# Fitting a minibinder to a NETI motif-containing protein

A surface built largely from β-strands poses a mixed chemical problem. Exposed backbone groups need hydrogen-bond partners, while greasy side chains lie beside charged ones, and a binder must cover the former without stranding the latter. Here that surface belongs to a NETI motif-containing protein from Bacillaceae, and the binder is a 94-residue design with two helices joined by a long loop.

Target sequence: MFPVTIRRQRKYEAEQAIRDLEARGFELIYPLTELEHDGKEFKRDSYNRKIFVQNTHSSCWIAKLRKVD

Starting binder: SIAELAARLRRLQRQQDQLNQELDKMEKLLDQIGQFDEAAEPQPPQQPQPPSGPATTITLIIQLIRLDKQNEQLEREHVDAIEEYEKAKREQLR

Folding the sequences together gives this model.
Amino acid sequence: MFPVTIRRQRKYEAEQAIRDLEARGFELIYPLTELEHDGKEFKRDSYNRKIFVQNTHSSCWIAKLRKVD
Amino acid sequence: SIAELAARLRRLQRQQDQLNQELDKMEKLLDQIGQFDEAAEPQPPQQPQPPSGPATTITLIIQLIRLDKQNEQLEREHVDAIEEYEKAKREQLR
């Protein structure tokens, strides 16, 4: 009927929100899915030269649920 | 009324969609700031260097935290409204 979207930065936080809603009579209609963003991090040294630091990874976890009835 | 509750749910759903889009934009902007700062076109300073780096990143992180908190509150309001709608609908059928 009317879905609600859960969005969290960490998987375990999204899983907890899903369990809380399932206890309130909601059911999962869109599986918990990771949306990923990958990039590269750079910094500048004391001579203003660009230095690669690491690959970066950012994500969020999204699920949709609806009230069962 | 059930119609008023349904209209409220549609508004909350739109608000949630908008807030999620803003969160996506902020996360992408944070990634781009890192890449932009390191990949910026080398130009001799013909004008004052625009501010960039940690201060700008910190500001955007604070905004992201605020949007995350707003999203969690909106999620709670949306869930409560769904429950209210379903309760009203069950009462109508009795």

All structures and binding outcomes here come from computational prediction, not measurement. Each round alters the current lead, initially the starting binder, and is compared with it. Residues belong to the binder unless marked as the target's.

## Round 1: Ala39→Asp + Glu75→Gln

Ala39, in the loop, grazes target Lys50. Glu75, in helix 2, rests against target Ile6, hydrogen-bonds to the backbone of target Arg7 and forms a salt bridge with target Arg8. The bottom line is poorer predicted binding.

Asp39 finds no lasting partner, and Gln75 keeps only a hydrogen bond to target Arg8. Losing the charge pair is a plausible cause, though the swaps are not separated.

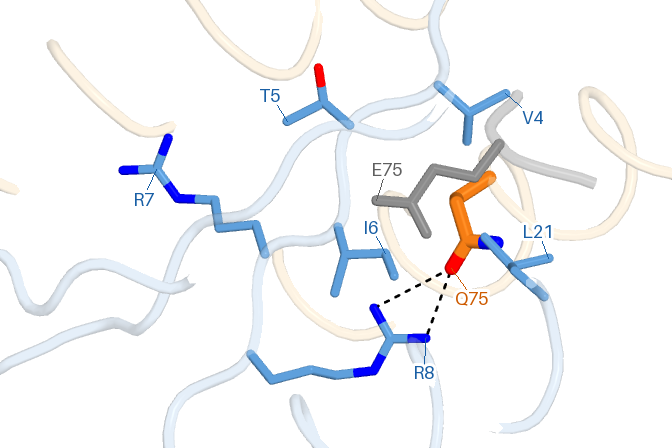
Glu75→Gln beside target Ile6, Arg7 and Arg8, with the old side chain gray, the new one orange and target residues blue. These views use one predicted model apiece and draw its polar contacts as dashes; the discussion ignores those that don't recur across predictions.

## Round 2: Asp80→Pro

Asp80, in helix 2, forms a salt bridge with target Arg24. Under this swap, predicted affinity goes down.

Pro80 only brushes that arginine, and Glu75 loses its bond to the target backbone. Proline lacks both a charge and an amide hydrogen, so it probably costs helix stability as well as the salt bridge.

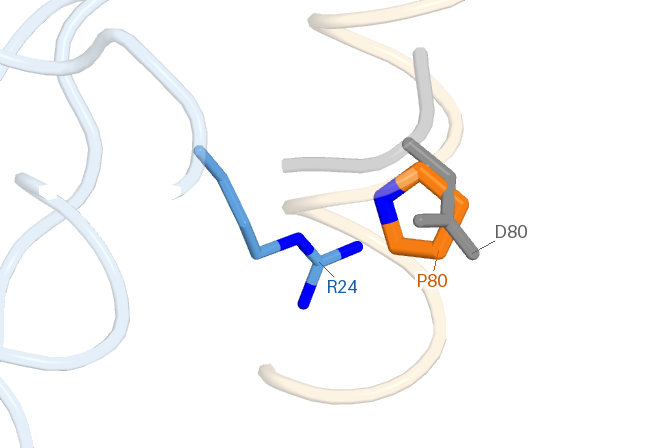
Asp80→Pro beside target Arg24.

## Round 3: Leu23→Met + Glu75→Lys

Leu23, in helix 1, lies against target Arg7, while Glu75 pairs with target Arg8. When both swaps are applied, binding should weaken sharply.

No reliable bound arrangement emerges. Placing lysine's positive charge beside the target's arginines is the likely problem.

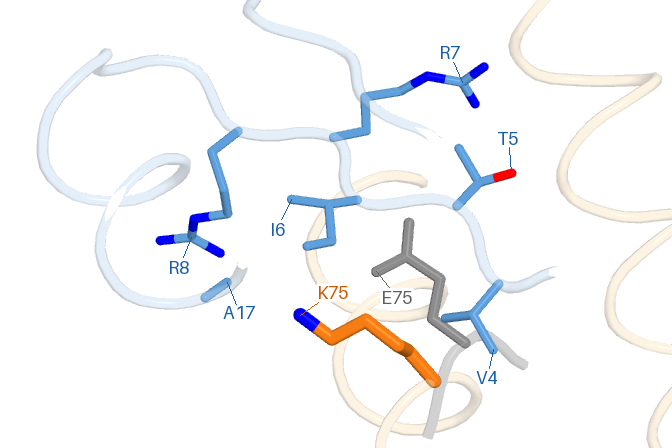
Glu75→Lys near target Ile6, Arg7 and Arg8.

## Round 4: Leu23→Met

This time Leu23, the neighbor of target Arg7, changes alone. Binding is expected to stay level with the current lead, which is retained.

Met23 makes the same contact, as suits a flexible nonpolar chain beside arginine's hydrocarbon stem. This points to Lys75 as the trouble in round 3.

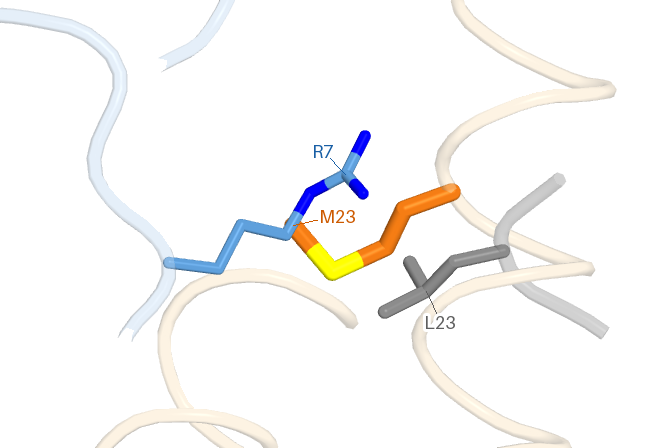
Leu23→Met beside target Arg7.

## Round 5: Glu27→Ala + Glu38→Lys

Glu27, in helix 1, forms a salt bridge with target Arg7, and Glu38, in the loop, leans on target Phe42. The variant is predicted to bind about as well as the current lead.

Ala27 merely skims target Head-on contact is slight at His37, while Lys38 forms a salt bridge with target Glu41. Either the new charge pair offsets the lost one, or neither matters much.

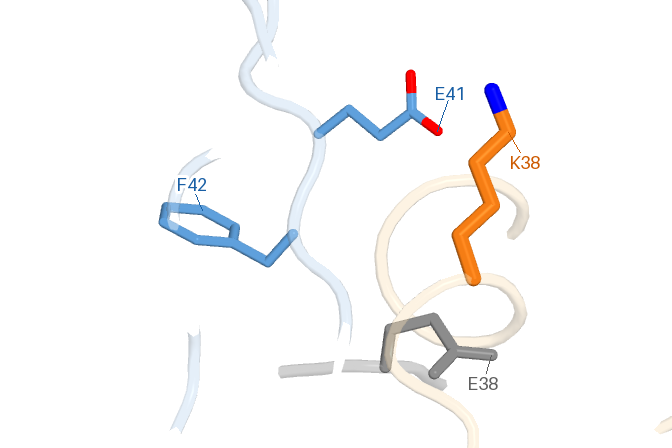
Glu38→Lys near target Glu41 and Phe42, with the old binder overlaid on the new pose.

## Round 6: Glu38→Trp

Glu38, beside target Phe42, now becomes a large aromatic residue. The bottom line is essentially unaffected binding in the model.

Trp38 makes no persistent contact. A mobile loop may be unable to hold the ring against the target.

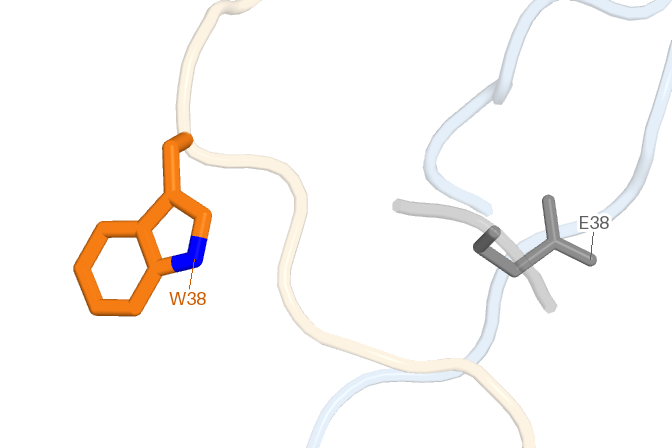
Glu38→Trp, with the old binder overlaid on the new pose and no target residue near enough to draw.

## Round 7: Glu75→Ile + Glu83→Met

Both glutamates sit in helix 2. Glu75 pairs with target Arg8, while Glu83 pairs with target Arg24 and touches target Phe26 and Lys67. Under these swaps, computed affinity drops steeply.

The model cannot place the binder with confidence. Nonpolar replacements cannot balance the arginines' charges, which may explain the drop, but the blame cannot be divided.

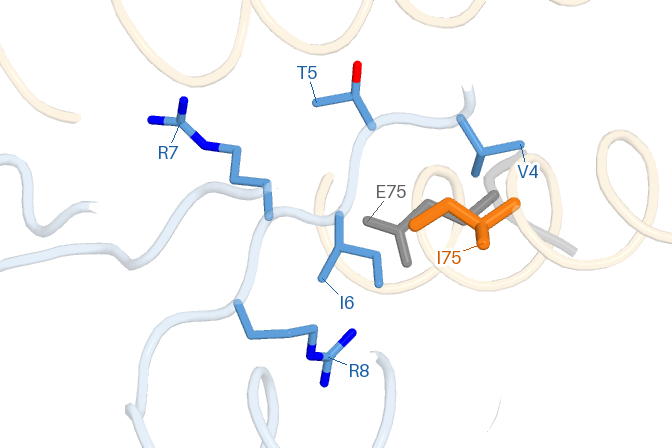
Glu75→Ile near target Ile6, Arg7 and Arg8.

## Round 8: Glu38→Ala

The loop side chain touching target Phe42 is trimmed to a methyl group. Binding should persist largely unchanged.

Ala38 has no stable partner. With acidic, basic, bulky and small residues all tolerated, this position appears to contribute little.

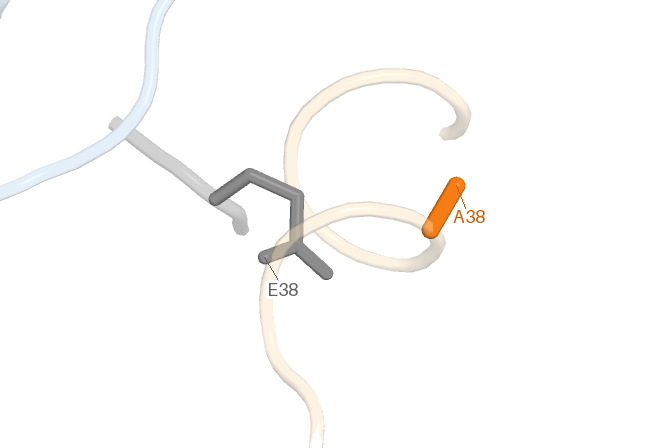
Glu38→Ala, with the old binder overlaid on the new pose and no target residue within drawing range.

## Round 9: Arg10→His

Arg10, early in helix 1, makes glancing contact with target Phe2. With histidine there, binding is expected to stay level.

His10 settles against the phenylalanine, but this extra contact apparently adds too little to matter.

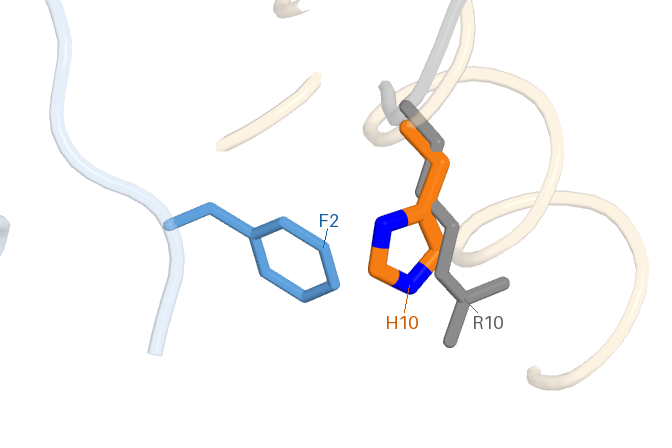
Arg10→His beside target Phe2.

## Round 10: Leu23→Val + Ile82→Leu

Leu23 touches target Arg7. Ile82, in helix 2, nestles among target Phe2, Val4, Phe26 and Lys67. The variant is predicted to be a far worse binder than the current lead.

No dependable pose is found. Valine is shorter than leucine and less suited to helices, while leucine branches differently from isoleucine. Either change could spoil the fit despite preserving nonpolar character.

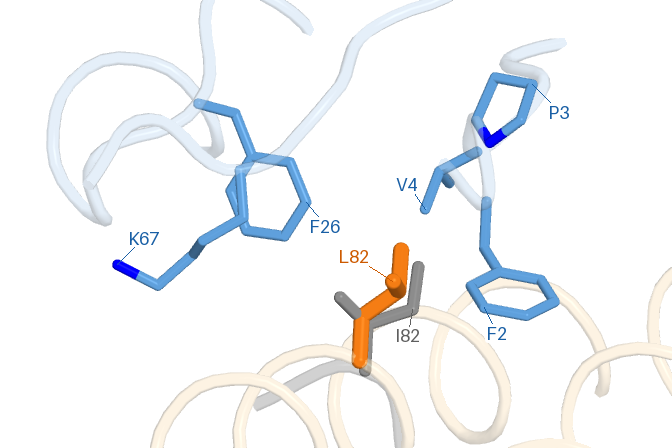
Ile82→Leu among target Phe2, Val4, Phe26 and Lys67.

## Round 11: Val79→Ala + Lys89→Val

In helix 2, Val79 contacts target Val4, Leu21 and Phe26, whereas Lys89 has no regular partner. The bottom line is poorer modelled binding.

Ala79 reaches only target Phe26, and Val89 remains unengaged. Although Glu75 gains contact with target Thr5, an underfilled hydrophobic patch at position 79 is the likelier influence.

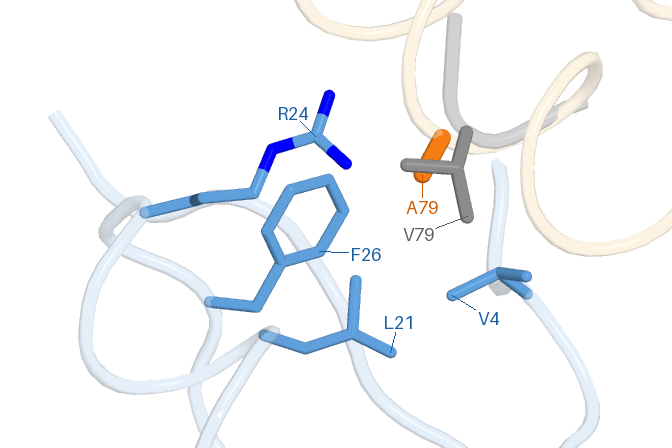
Val79→Ala near target Val4, Leu21 and Phe26.

## Round 12: Gln16→Arg

Gln16, in helix 1, lies against target Thr5 and hydrogen-bonds to its backbone. Under this swap, predicted affinity falls.

Arg16 keeps the hydrogen bond but loses the close packing, and Glu75 loses its bond to the backbone of target Arg7. The longer, charged side chain probably fits this strand less neatly.

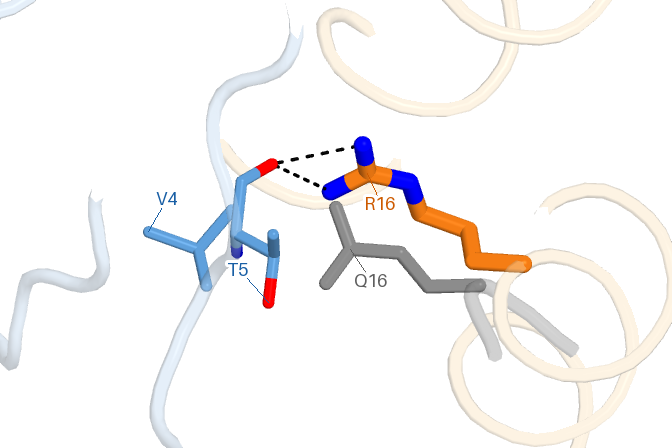
Gln16→Arg beside target Val4 and Thr5.

## Round 13: Asn20→His + Leu23→Met

In helix 1, Asn20 lightly brushes target Thr5 and Arg7, and Leu23 rests on the same arginine. When both swaps are applied, binding should strengthen, and the variant becomes the current lead.

His20 sits firmly against both target residues, Met23 preserves its contact, and Asn71 gains a hydrogen bond to the backbone of target Arg7. Since Met23 alone changed little, the histidine ring probably supplies the gain by filling space along the strand.

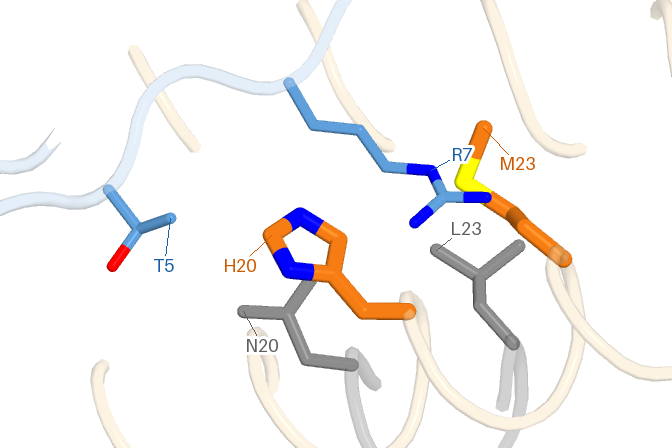
Asn20→His + Leu23→Met beside target Thr5 and Arg7.

## Round 14: Asp31→Lys + Glu72→Asp

In the current lead, Asp31 at the end of helix 1 hydrogen-bonds to target Ser58, and Glu72 in helix 2 grazes target Arg8. The variant's binding is expected to stay level, so neither swap is kept.

Lys31 just reaches target His37, Asp72 remains marginal, and Glu83 gains contact with target Lys67. The bond to the serine seems dispensable.

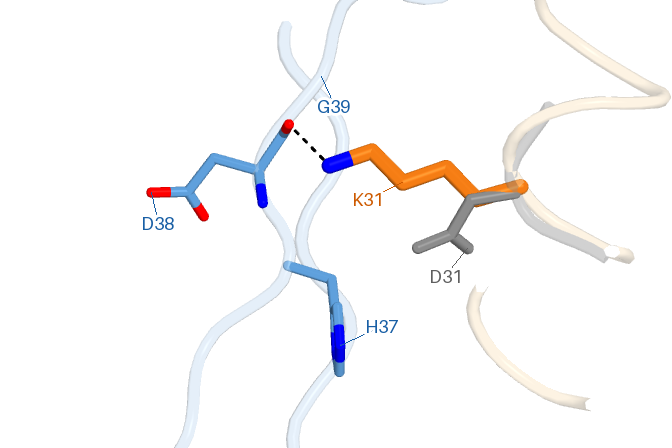
Asp31→Lys near target His37, Asp38 and Gly39, with the old binder overlaid on the new pose.

## Round 15: Leu9→Gln + Glu75→Gln

Leu9, in helix 1, touches target Phe2, and Glu75 engages target Ile6, Arg7 and Arg8. This variant is predicted to bind far worse than the current lead.

Gln9 still meets the phenylalanine, and Gln75 again keeps only a hydrogen bond to target Arg8. Gln16 loses its packing against target Thr5, and Ile82 lets go of target Phe2 and Val4. The drop exceeds that in round 1, suggesting a cost for polarity at position 9, though the backgrounds differ.

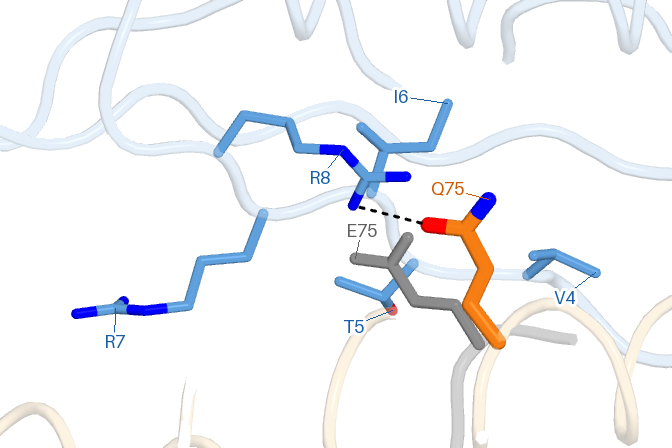
Glu75→Gln near target Ile6, Arg7 and Arg8.

## Round 16: Asp31→Ser + Ile82→Glu

Asp31 bonds to target Ser58, while Ile82 sits among target Phe2, Val4 and Phe26. The bottom line is weaker predicted binding.

Ser31 makes only faint contacts. Glu82 hydrogen-bonds to the backbone of target Met1 and Phe2 and touches target Met1 and Phe26. Ala6, Leu9 and Arg10 gain contacts at that end of the target, but Tyr85 loses target Phe2. A carboxylate in a greasy patch probably costs more than the new contacts repay.

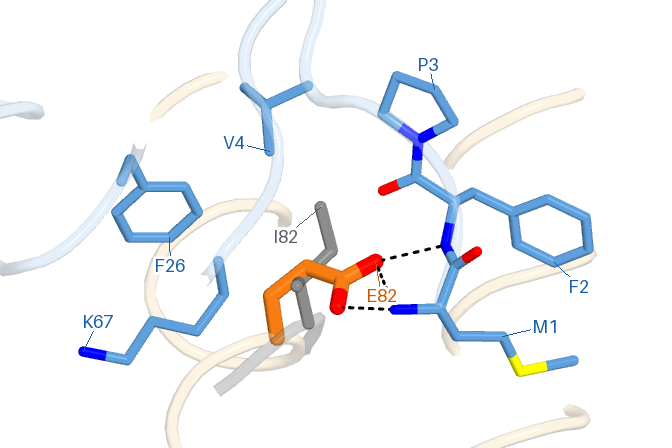
Ile82→Glu among target Met1, Phe2, Val4 and Phe26.

## Round 17: Met23→Leu + Asp24→Glu

Both helix 1 residues meet target Arg7, Met23 through packing and Asp24 through a salt bridge. Under these swaps, computed affinity holds steady, and the current lead stays.

Leu23 keeps its contact, Glu24 only skims target Arg7 and His37, and the binder shifts position. That salt bridge appears nonessential, and leucine again seems as suitable as methionine.

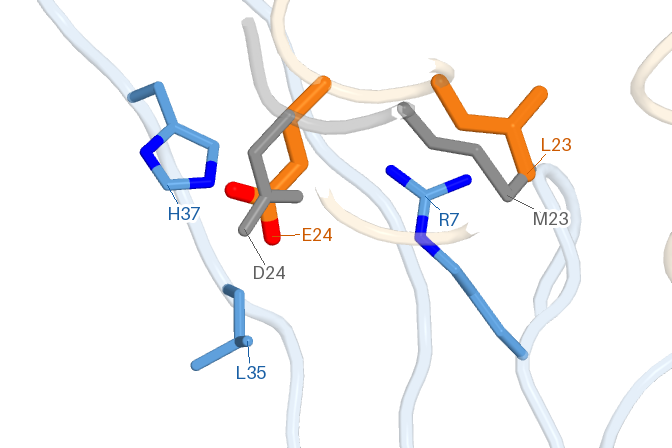
Met23→Leu + Asp24→Glu near target Arg7, Leu35 and His37.

## Round 18: His78→Tyr

His78, in helix 2, touches target Val4 and hydrogen-bonds to the backbone of target Pro3. When tyrosine replaces it, binding should strengthen, making this the current lead.

Tyr78 keeps the hydrogen bond and spreads across target Phe2, Pro3 and Val4. Its larger ring likely buries more nonpolar surface. Ile82 trades target Val4 for target Lys67, and Glu75 loses its backbone bond, so losing that bond need not explain rounds 2 and 12.

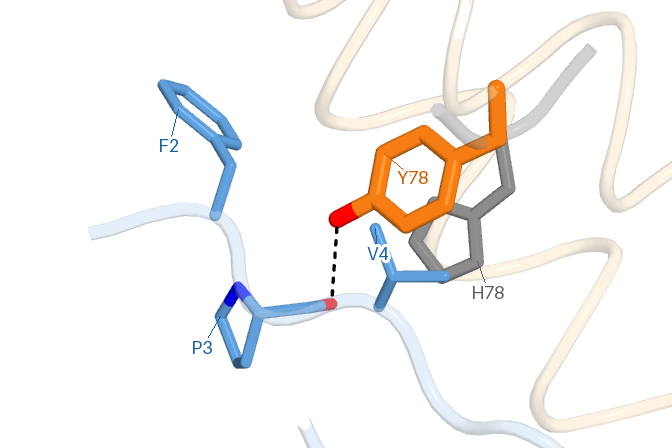
His78→Tyr beside target Phe2, Pro3 and Val4.

## Round 19: Asp31→Val + Glu72→Ile

Asp31 touches target His37 and bonds to target Ser58, while Glu72 grazes target Arg8. With both swaps, binding is expected to increase, and both are carried forward.

Val31 nestles against target His37, Asp38, Gly39, His57 and Ser58, and its backbone hydrogen-bonds to target Lys40 and Thr56. Ile72 lies against target Arg8. Asp24 and Lys28 gain contacts with target His37, and Gln32 bonds to the backbone of target Asp38. Valine's preference for extended backbone may help align this segment, but neither swap is tested alone.

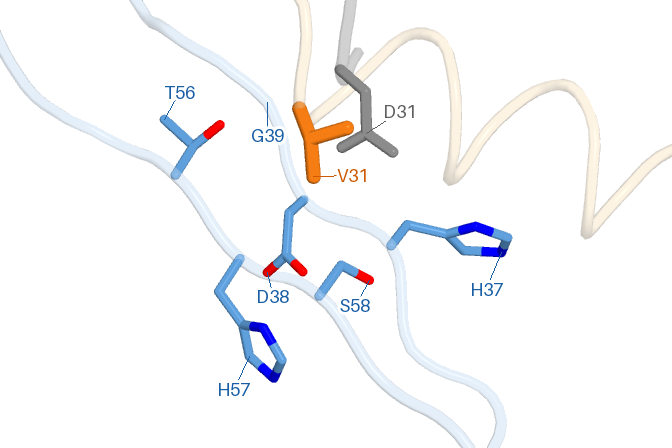
Asp31→Val near target His37, Gly39, Thr56 and Ser58, with the old binder overlaid on the new pose.

## What this target wants from a binder

The best design carries Asn20→His + Leu23→Met + Asp31→Val + Glu72→Ile + His78→Tyr. It is predicted to bind far better than the start, with a confidently modelled interface.

Final binder: SIAELAARLRRLQRQQDQLHQEMDKMEKLLVQIGQFDEAAEPQPPQQPQPPSGPATTITLIIQLIRLDKQNIQLEREYVDAIEEYEKAKREQLR

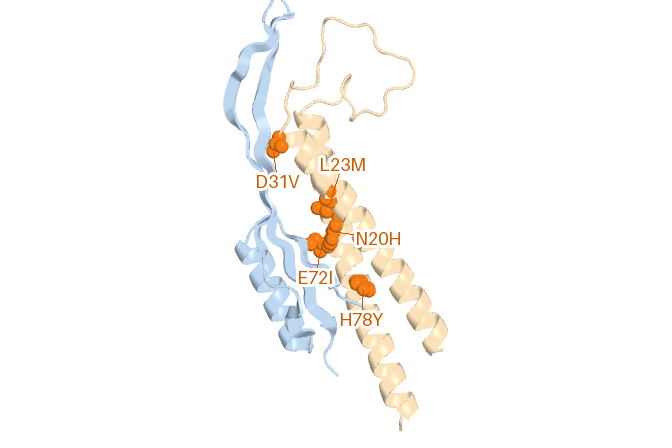
The final complex, with the target pale blue, the binder pale orange and side chains that differ from the start as orange spheres.

The predictions favor close-fitting cover over target Phe2, Pro3, Val4, Leu21 and Phe26, supplied by aromatic Tyr78 and nonpolar Leu9, Val79 and Ile82. Along target Thr5 and Arg7, they favor Gln16, His20 and either leucine or methionine at position 23. Val31 and Ile72 are favored as a pair, with the backbone of Val31 and Ile33 bonding to target Lys40 and Phe42.

Acidic residues are favored at position 75, facing target Arg8, and probably at 80 and 83, facing target Arg24. Every variant lacking Glu75 is predicted to bind worse, although each carries another swap. Positions 10 and 38 look permissive.

The predictions argue against positive charge at 16 or 75, proline at 80 and, less certainly, shrinking Val79 or making positions 9 and 82 polar. Even the conservative pairing of Val23 with Leu82 fares badly in the model, so side-chain shape deserves as much care as chemistry.